Researcher: The surface to be covered is a patch of helices and adjoining loops on DicA, a transcriptional repressor from Eubacteriales. The binder is a nanobody, numbered sequentially along its chain.

Target: MEFDYKGIGSRLQKRRKELGYTQEYVSEQTGITPFYISKMENGHVRFSLDMLITLTNCLKMDLGTALFGQRLIRDNTPASDFLFFYERASKKQRQILDNLVELIKTI

Starting nanobody: EVQLQASGGGLVQAGGSLRLSCAASRSLSGVLRSGWYRQAPGKQRELVASIYDSGFTDYPDSVKGRFAISRDNAENTVYLQMNSLKPEDTAVYYCNTYYLGGRGFWGQGTQVTVSS

Predicted structure:
């Protein structure tokens, strides 16, 4: 089973449009080119977890909503716990998280 | 702080090739995107190549098929191979990197001059 890049991309685009953000605005905020943002939104690139986190932060979007269409944690639980951990994670810890993404692709 | 050192510029005749190097003082681990930009006198700086942590590369039409960006994580270096150079490619070339957390760093420029 492949990871649902098209589903994730669709949810990213929907959120961006809800905020009234252009791809150019998101590009200015993240350093990602508008072309690459378009590729992510259309599911045409196998983007990294790091890249997804960067985009969901800009879009003020819960990571669970982006990945699965539902929150990983409730609104009253700081979504920042995962992001805080990932940003401070060692190289080994990030490798484990990346491996978890690959495992998800196999179910 | 990350220091980026761009090198490899010089004078080359039209149709020639150059390879630019951008050496980072720190590991390229955690870099989300690296890019090369150029600025000719009296013009705005323009992006000419991007490479993402996924390996995806992108180029504007003006250099597509002639320029190739790559990176070597073991040497902490990003390269720009420029082939079939034209006089309009004459500019100062700059590299940059963006790390996780949104921090971007710029290198000093290296001059590329293409004579006809």
């Amino acid at each position: 089973m492949e990871f649902d890049y098209k589903g994730i991309g669709s949810r990213l685009q929907k959120r961006r449009k809800e905020l009234g953000y252009t791809q150019e605005y998101v590009s200015e905020q993240t350093g990602i080119t508008p072309f690459y943002i378009s590729k992510m939104e259309n599911g045409h690139v196998r983007f990294s977890l790091d890249m997804l986190i960067t985009l969901t932060n800009c879009l003020k979007m819960d990571l669970g909503t982006a990945l699965f269409g539902q929150r990983l944690i409730r609104d009253n639980t700081p979504a920042s716990d995962f992001l805080f951990f990932y940003e401070r994670a060692s190289k080994k810890q990030r490798q484990i998280l990346d491996n978890l993404v690959e495992l998800i692709k196999t179910i | 702080e990350v220091q980026l050192q761009a090198s490899g510029g010089g004078l080359v005749q039209a149709g020639g090739s150059l390879r630019l190097s951008c050496a980072a003082s720190r590991s390229l681990s955690g870099v989300l995107r690296s890019g090369w930009y150029r600025q000719a006198p009296g013009k705005q700086r323009e992006l000419v190549a991007s490479i993402y942590d996924s390996g995806f590369t992108d180029y504007p039409d003006s250099v597509k098929g002639r320029f190739a960006i790559s990176r070597d994580n073991a040497e902490n270096t990003v390269y720009l191979q420029m082939n079939s150079l034209k006089p309009e490619d004459t500019a100062v070339y700059y590299c940059n990197t963006y790390y996780l957390g949104g921090r971007g760093f710029w290198g000093q420029g290296t001059q590329v001059t293409v004579s006809s």

Modeller: Every structure and shift in binding here is computed, not measured. Each candidate is compared with the template, the best design so far. The first template has no reliable placement on DicA.

Researcher: The claim is that L32M, in CDR1, makes a better binder. Agree or disagree?

Modeller: Disagree; it is predicted to bind worse. Methionine is longer and more flexible than leucine, but neither version settles on the target, so contacts offer no explanation.

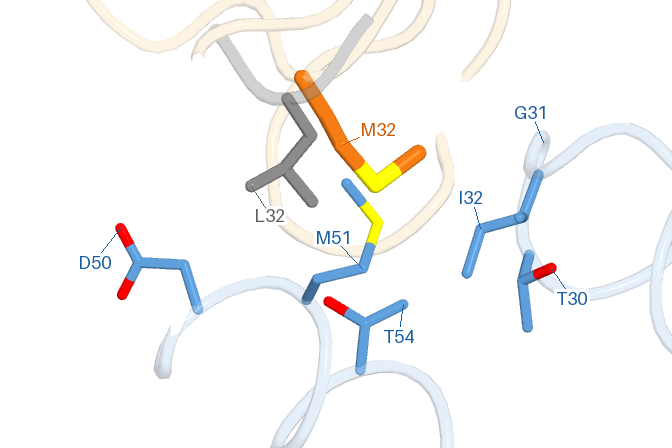
L32M near target Ile32, Asp50 and Met51, with the old side chain gray, the new one orange and target residues blue. These views use one predicted model apiece and draw its polar contacts as dashes; the text counts only contacts that most of the models share.

Researcher: How do L32D, S50R and Y98F together affect complex formation?

Modeller: It is predicted to be disfavoured. CDR1 and CDR2 gain charges and CDR3 loses a hydroxyl. The placement stays uncertain, and no single change can be blamed.

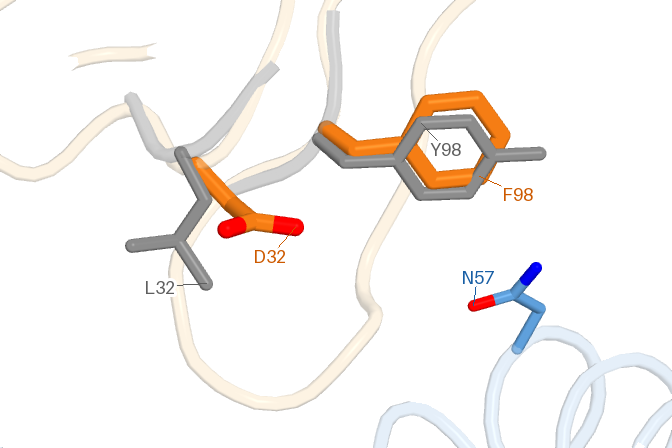
L32D and Y98F with target Asn57, the old binder overlaid on the new pose.

Researcher: Up, down or flat: binding after Y52H?

Modeller: Down, in the prediction. Histidine puts a smaller, more polar ring in CDR2, though without a dependable pose I cannot say what is lost.

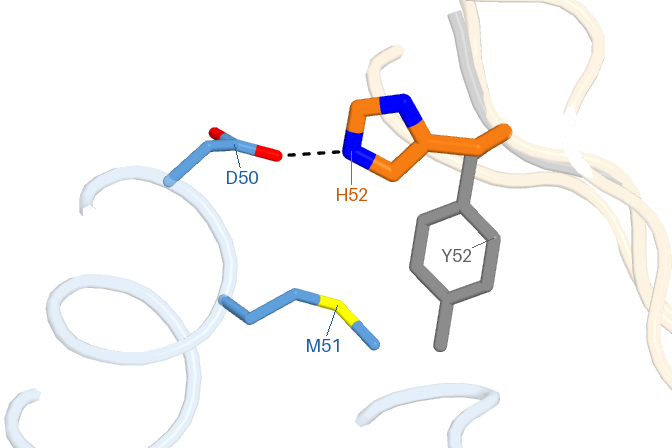
Y52H with target Asp50 and Met51, the old binder overlaid on the new pose.

Researcher: What are F56Y and L100Y likely to do to binding?

Modeller: They are expected to diminish it. One adds a hydroxyl in CDR2, the other an aromatic ring in CDR3. The interface is too uncertain to show why.

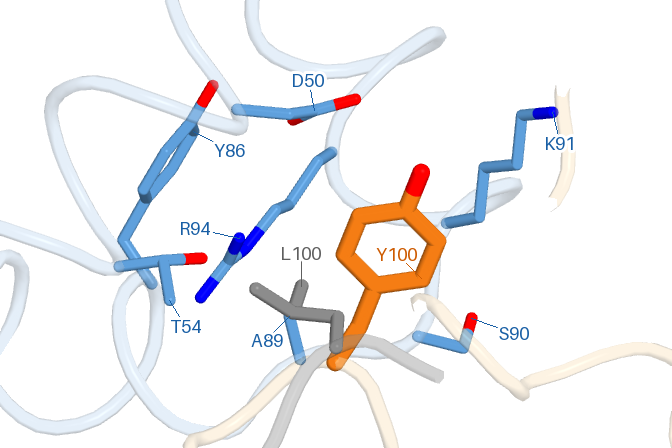
L100Y near target Asp50, Thr54 and Tyr86.

Researcher: Suppose I claim that S29I, D58G and L100I together improve the binder.

Modeller: I disagree; predicted binding is worse. The candidate adds a hydrophobic side chain, removes an acid and reshapes a leucine, still with no trustworthy contacts to interpret.

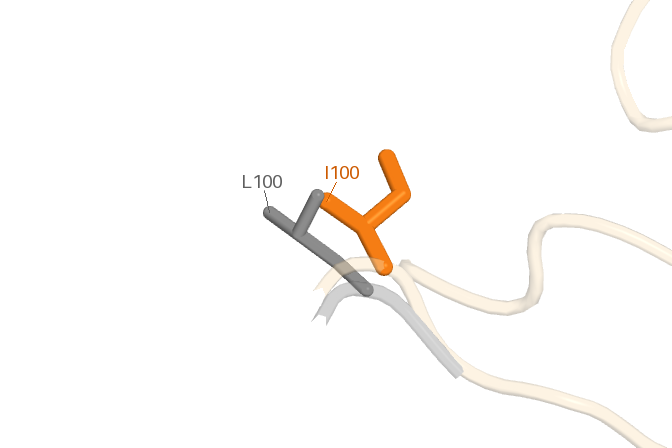
L100I, the old binder overlaid on the new pose, with no target residue close enough to draw.

Researcher: Predict the effect of L32F with Y52Q on complex formation.

Modeller: It is computed to be disfavoured. CDR1 gains an aromatic ring while CDR2 loses one. The placement remains unresolved, and the starting design is still the template.

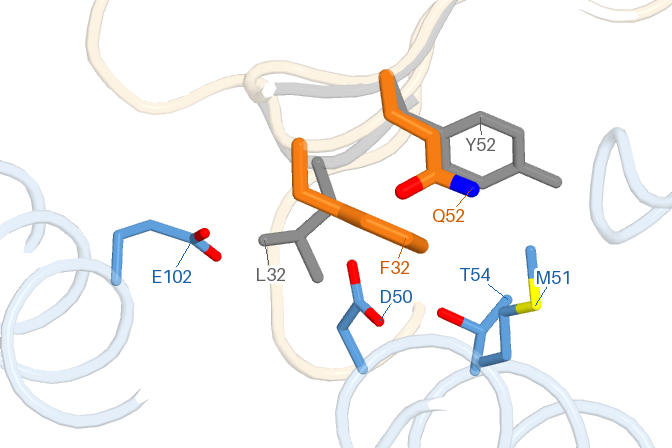
L32F and Y52Q with target Asp50, Met51 and Thr54, the old binder overlaid on the new pose.

Researcher: Is binding up, down or flat after S54D?

Modeller: Up, by prediction. The nanobody now takes a defined position, with its Asp54 in CDR2 hydrogen-bonded to target Tyr36. A carboxylate reaches farther than serine's hydroxyl and readily accepts a bond from tyrosine, which may help anchor the loop. S54D is carried forward.

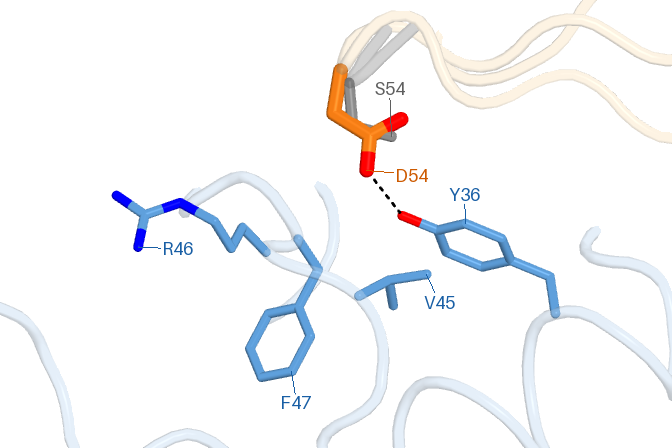
S54D near target Tyr36, Val45 and Arg46.

Researcher: What is S29R likely to do?

Modeller: Likely nothing; predicted binding is about equal. Neither serine nor arginine at this CDR1 position keeps a lasting contact with DicA, so the added charge seems to lack a partner. The template keeps Ser29.

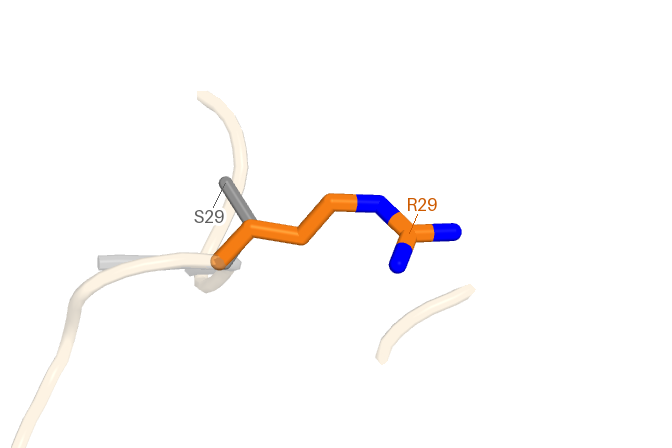
S29R, with no target residue close enough to draw.

Researcher: R33M gives a better binder than the template. Agree or disagree?

Modeller: Disagree; it is predicted to bind far worse. Binder Arg33, in CDR1, hydrogen-bonds to the backbone of target Gly31 and rests against target Thr33. Methionine cannot donate that bond, which may be why the pose becomes uncertain.

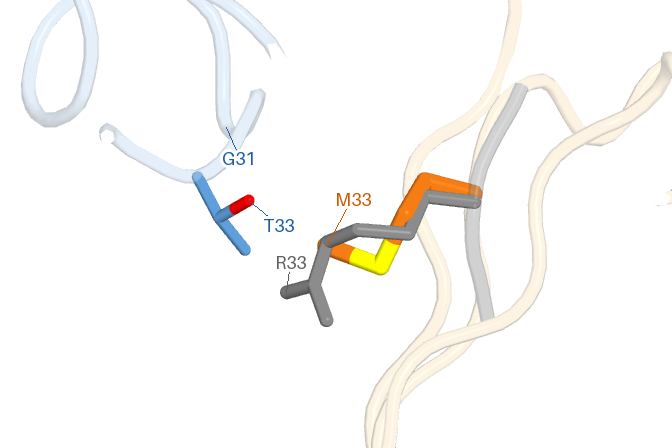
R33M near target Gly31 and Thr33.

Researcher: What does Y52R mean for complex formation?

Modeller: It is predicted to be strongly disfavoured. Binder Tyr52 hydrogen-bonds to the backbone and side chain of target Thr33 and lies against target Tyr36 and Met51. Arginine leaves no reliable pose, plausibly because a flexible, charged chain cannot replace a rigid ring tipped with a hydroxyl.

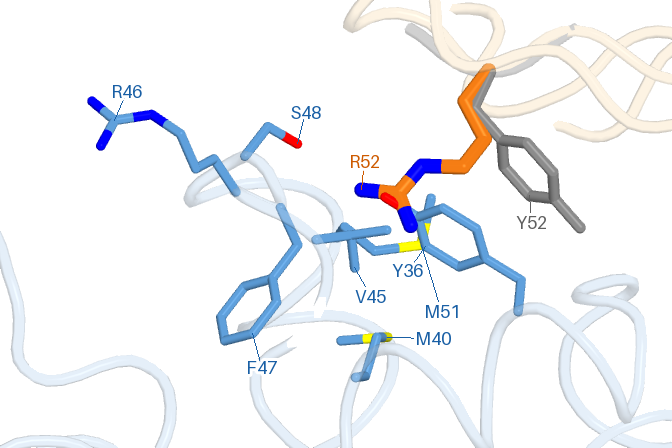
Y52R overlaid on the earlier pose, near target Tyr36, Phe47 and Met51.

Researcher: Up, down or flat with Y52W, F56L and Y98S?

Modeller: Far down, as modelled. In the template, Phe56 nestles among target Phe35, Tyr36, Lys39 and Val45, and binder Tyr98 covers target Gly31. Both rings go, while tryptophan replaces Tyr52 with more bulk and no hydroxyl. Any of these could account for the loss of a defined placement.

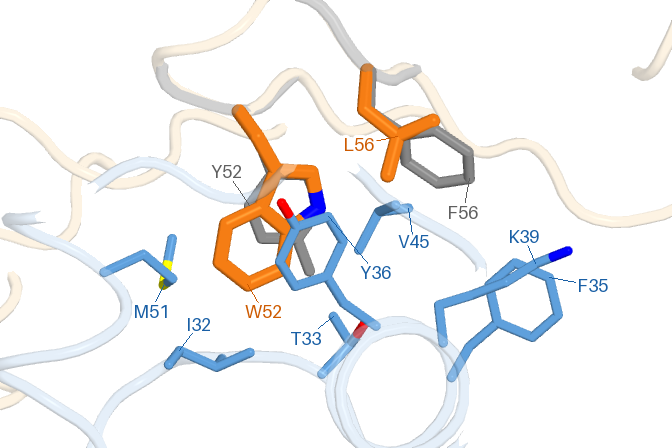
Y52W and F56L overlaid on the earlier pose, near target Thr33, Phe35 and Tyr36.

Researcher: What is the likely effect of Y52K?

Modeller: A large drop in predicted binding. The pose is again unreliable. Lysine can donate hydrogen bonds, but it probably cannot match tyrosine's flat surface against target Tyr36 and Met51.

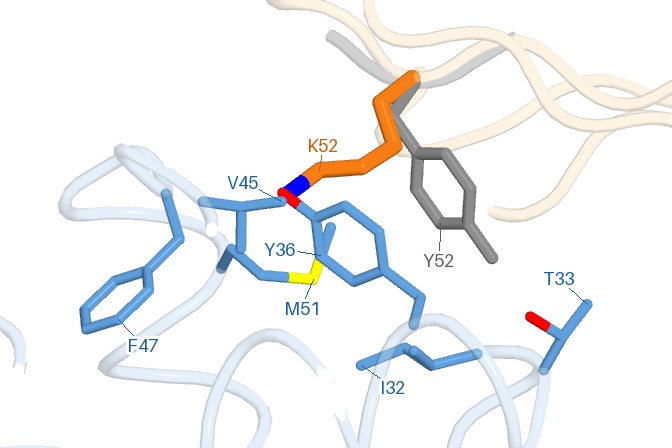
Y52K overlaid on the earlier pose, near target Thr33, Tyr36 and Met51.

Researcher: Would you agree that Y52R, Y98S and L100E together make a better binder?

Modeller: No, it is predicted to be far worse, and it has no settled placement. Binder Leu100 lies against target Asp50, where glutamate could be repelled. However, Y52R is already very costly alone, so the other changes cannot be judged.

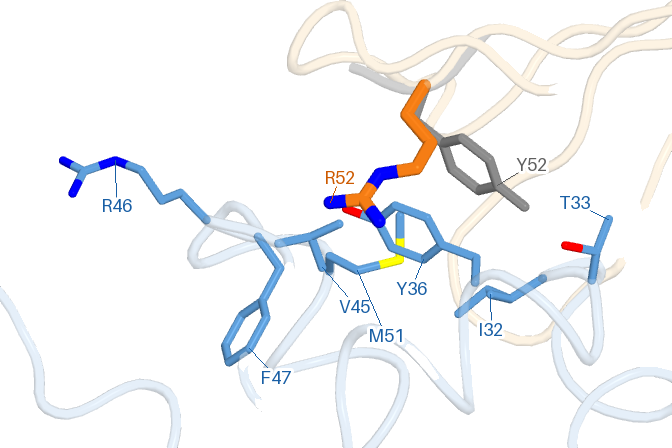
Y52R overlaid on the earlier pose, near target Thr33, Tyr36 and Arg46.

Researcher: Predict complex formation after D54T with G101L.

Modeller: It is predicted to be strongly favoured. Binder position 54 trades its bond to target Tyr36 for contact with target Ser48. In CDR3, where Gly101 has no lasting contact, Leu101 meets target Asn57 and its backbone hydrogen-bonds to target Thr54. Binder Leu100 also reaches target Ile53. This broader coverage of the helix may explain the gain, though neither change is isolated. Both enter the template.

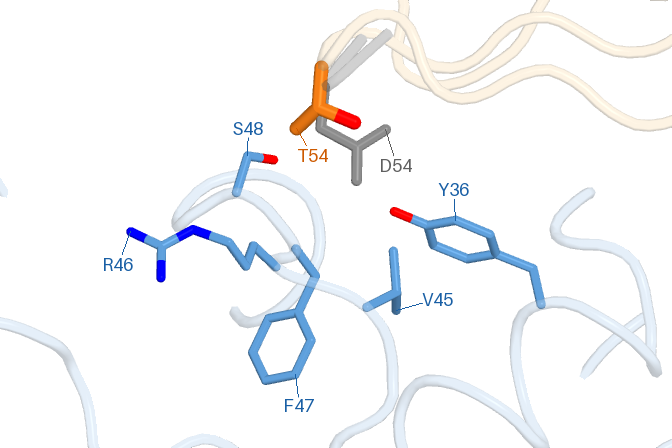
D54T near target Tyr36, Arg46 and Ser48.

Researcher: On this template, does R33M send binding up, down or leave it flat?

Modeller: Sharply down, in the prediction. Arginine's bond to the target Gly31 backbone goes, and so does the defined pose. The added CDR3 contacts apparently cannot compensate.

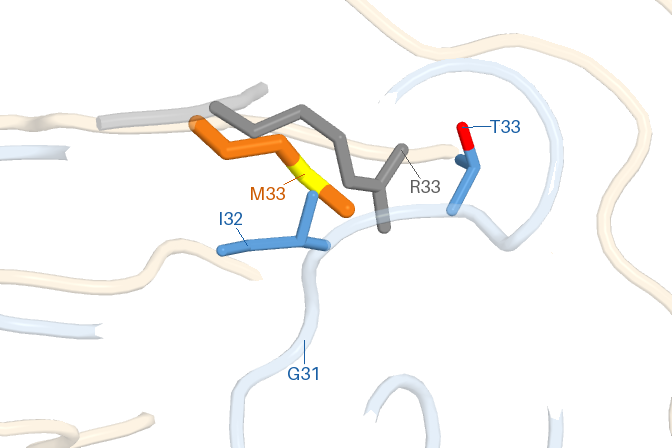
R33M near target Gly31, Ile32 and Thr33.

Researcher: What is Y52G likely to do to binding?

Modeller: It is expected to diminish it greatly. Glycine has no side chain to offer target Thr33, Tyr36 or Met51, and the placement becomes doubtful. Since no charge is added, losing tyrosine itself looks like the common problem at this position.

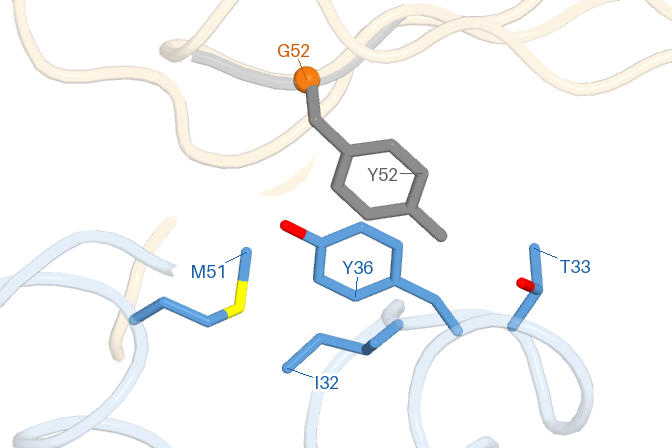
Y52G overlaid on the earlier pose, near target Thr33, Tyr36 and Met51.

Researcher: S29R with R33M beats the template. Agree or disagree?

Modeller: Disagree; computed binding is far worse. Binder Ser29 has no regular contact to lose, whereas Arg33 holds the target loop at Gly31. R33M alone similarly unsettles the pose, making it the probable cause.

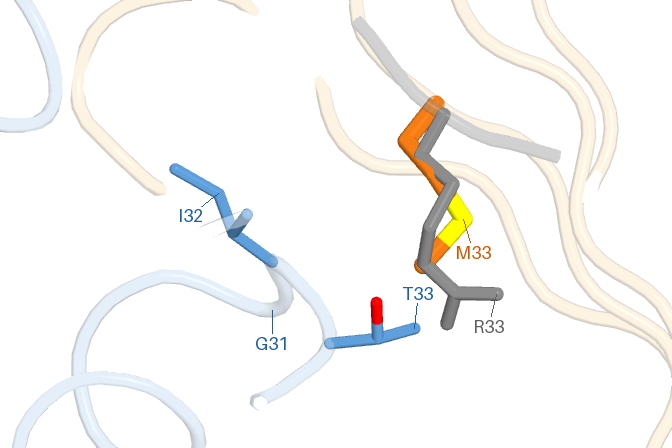
R33M beside target Gly31, Ile32 and Thr33.

Researcher: How does complex formation respond to R33Q with L100I?

Modeller: It is predicted to be strongly disfavoured. A pose survives, but binder Gln33 only grazes target Gly31, without arginine's backbone bond or its contact with target Thr33. Binder Ile100 stays against target Asp50 but loses target Ile53. Glutamine's shorter reach and isoleucine's different branching may both contribute.

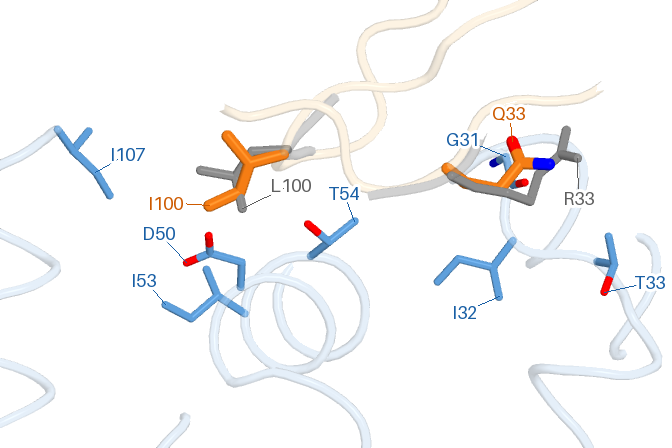
L100I and R33Q near target Gly31, Thr33, Asp50 and Ile53.

Researcher: Up, down or flat after S29R, L32I and T54D?

Modeller: Up, according to the prediction. Binder Ile32 keeps leucine's contacts with target Asp50, Met51 and Thr54 and adds the target's own Ile32. Binder Asp54 regains the bond to target Tyr36 in place of threonine's contact with target Ser48, and binder Arg29 just brushes target Thr106. Their contributions cannot be separated, and all are kept.

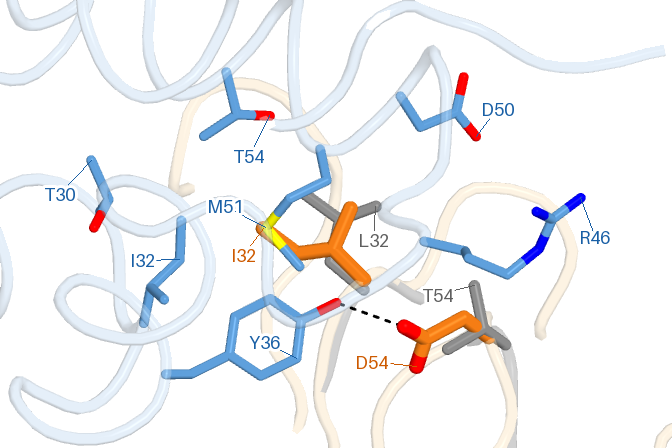
L32I and T54D near target Ile32, Tyr36, Asp50 and Met51.

Researcher: Which design is best overall?

Modeller: That candidate, which differs from the start by S29R, L32I, S54D and G101L. It is predicted to bind far better than the starting nanobody, with moderate confidence in its interface.

Final nanobody: EVQLQASGGGLVQAGGSLRLSCAASRSLRGVIRSGWYRQAPGKQRELVASIYDDGFTDYPDSVKGRFAISRDNAENTVYLQMNSLKPEDTAVYYCNTYYLLGRGFWGQGTQVTVSS

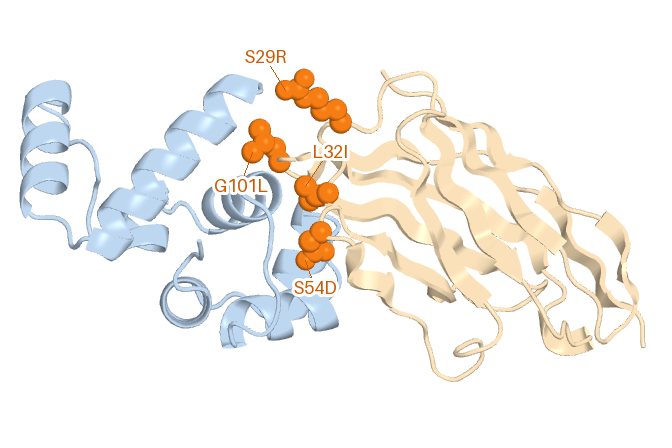
The whole final complex, with the target pale blue, the binder pale orange and side chains that differ from the start as orange spheres.

Researcher: What does this target want from a binder?

Modeller: The predictions most clearly favour binder Arg33 and Tyr52, which hydrogen-bond to the target loop from Gly31 to Thr33, with the tyrosine ring also against target Tyr36 and Met51. At binder position 54, aspartate bonded to target Tyr36 is favoured over serine, although threonine also appears in an improved candidate.

Support elsewhere comes largely from combined changes. It favours branched hydrophobic side chains at binder positions 32, 100 and 101, along the target helix from Asp50 to Asn57, and aromatic rings at binder positions 56 and 98, facing target Phe35 and Gly31 respectively. Binder Asp58 also touches target Phe35, and binder Asp53 bonds to target Ser48 while sitting near the like charge of target Asp50, at an unknown cost.

Above all, the predictions argue against exchanging binder Arg33 for a side chain without its reach and hydrogen-bond donors, or binder Tyr52 for a positively charged or tiny residue.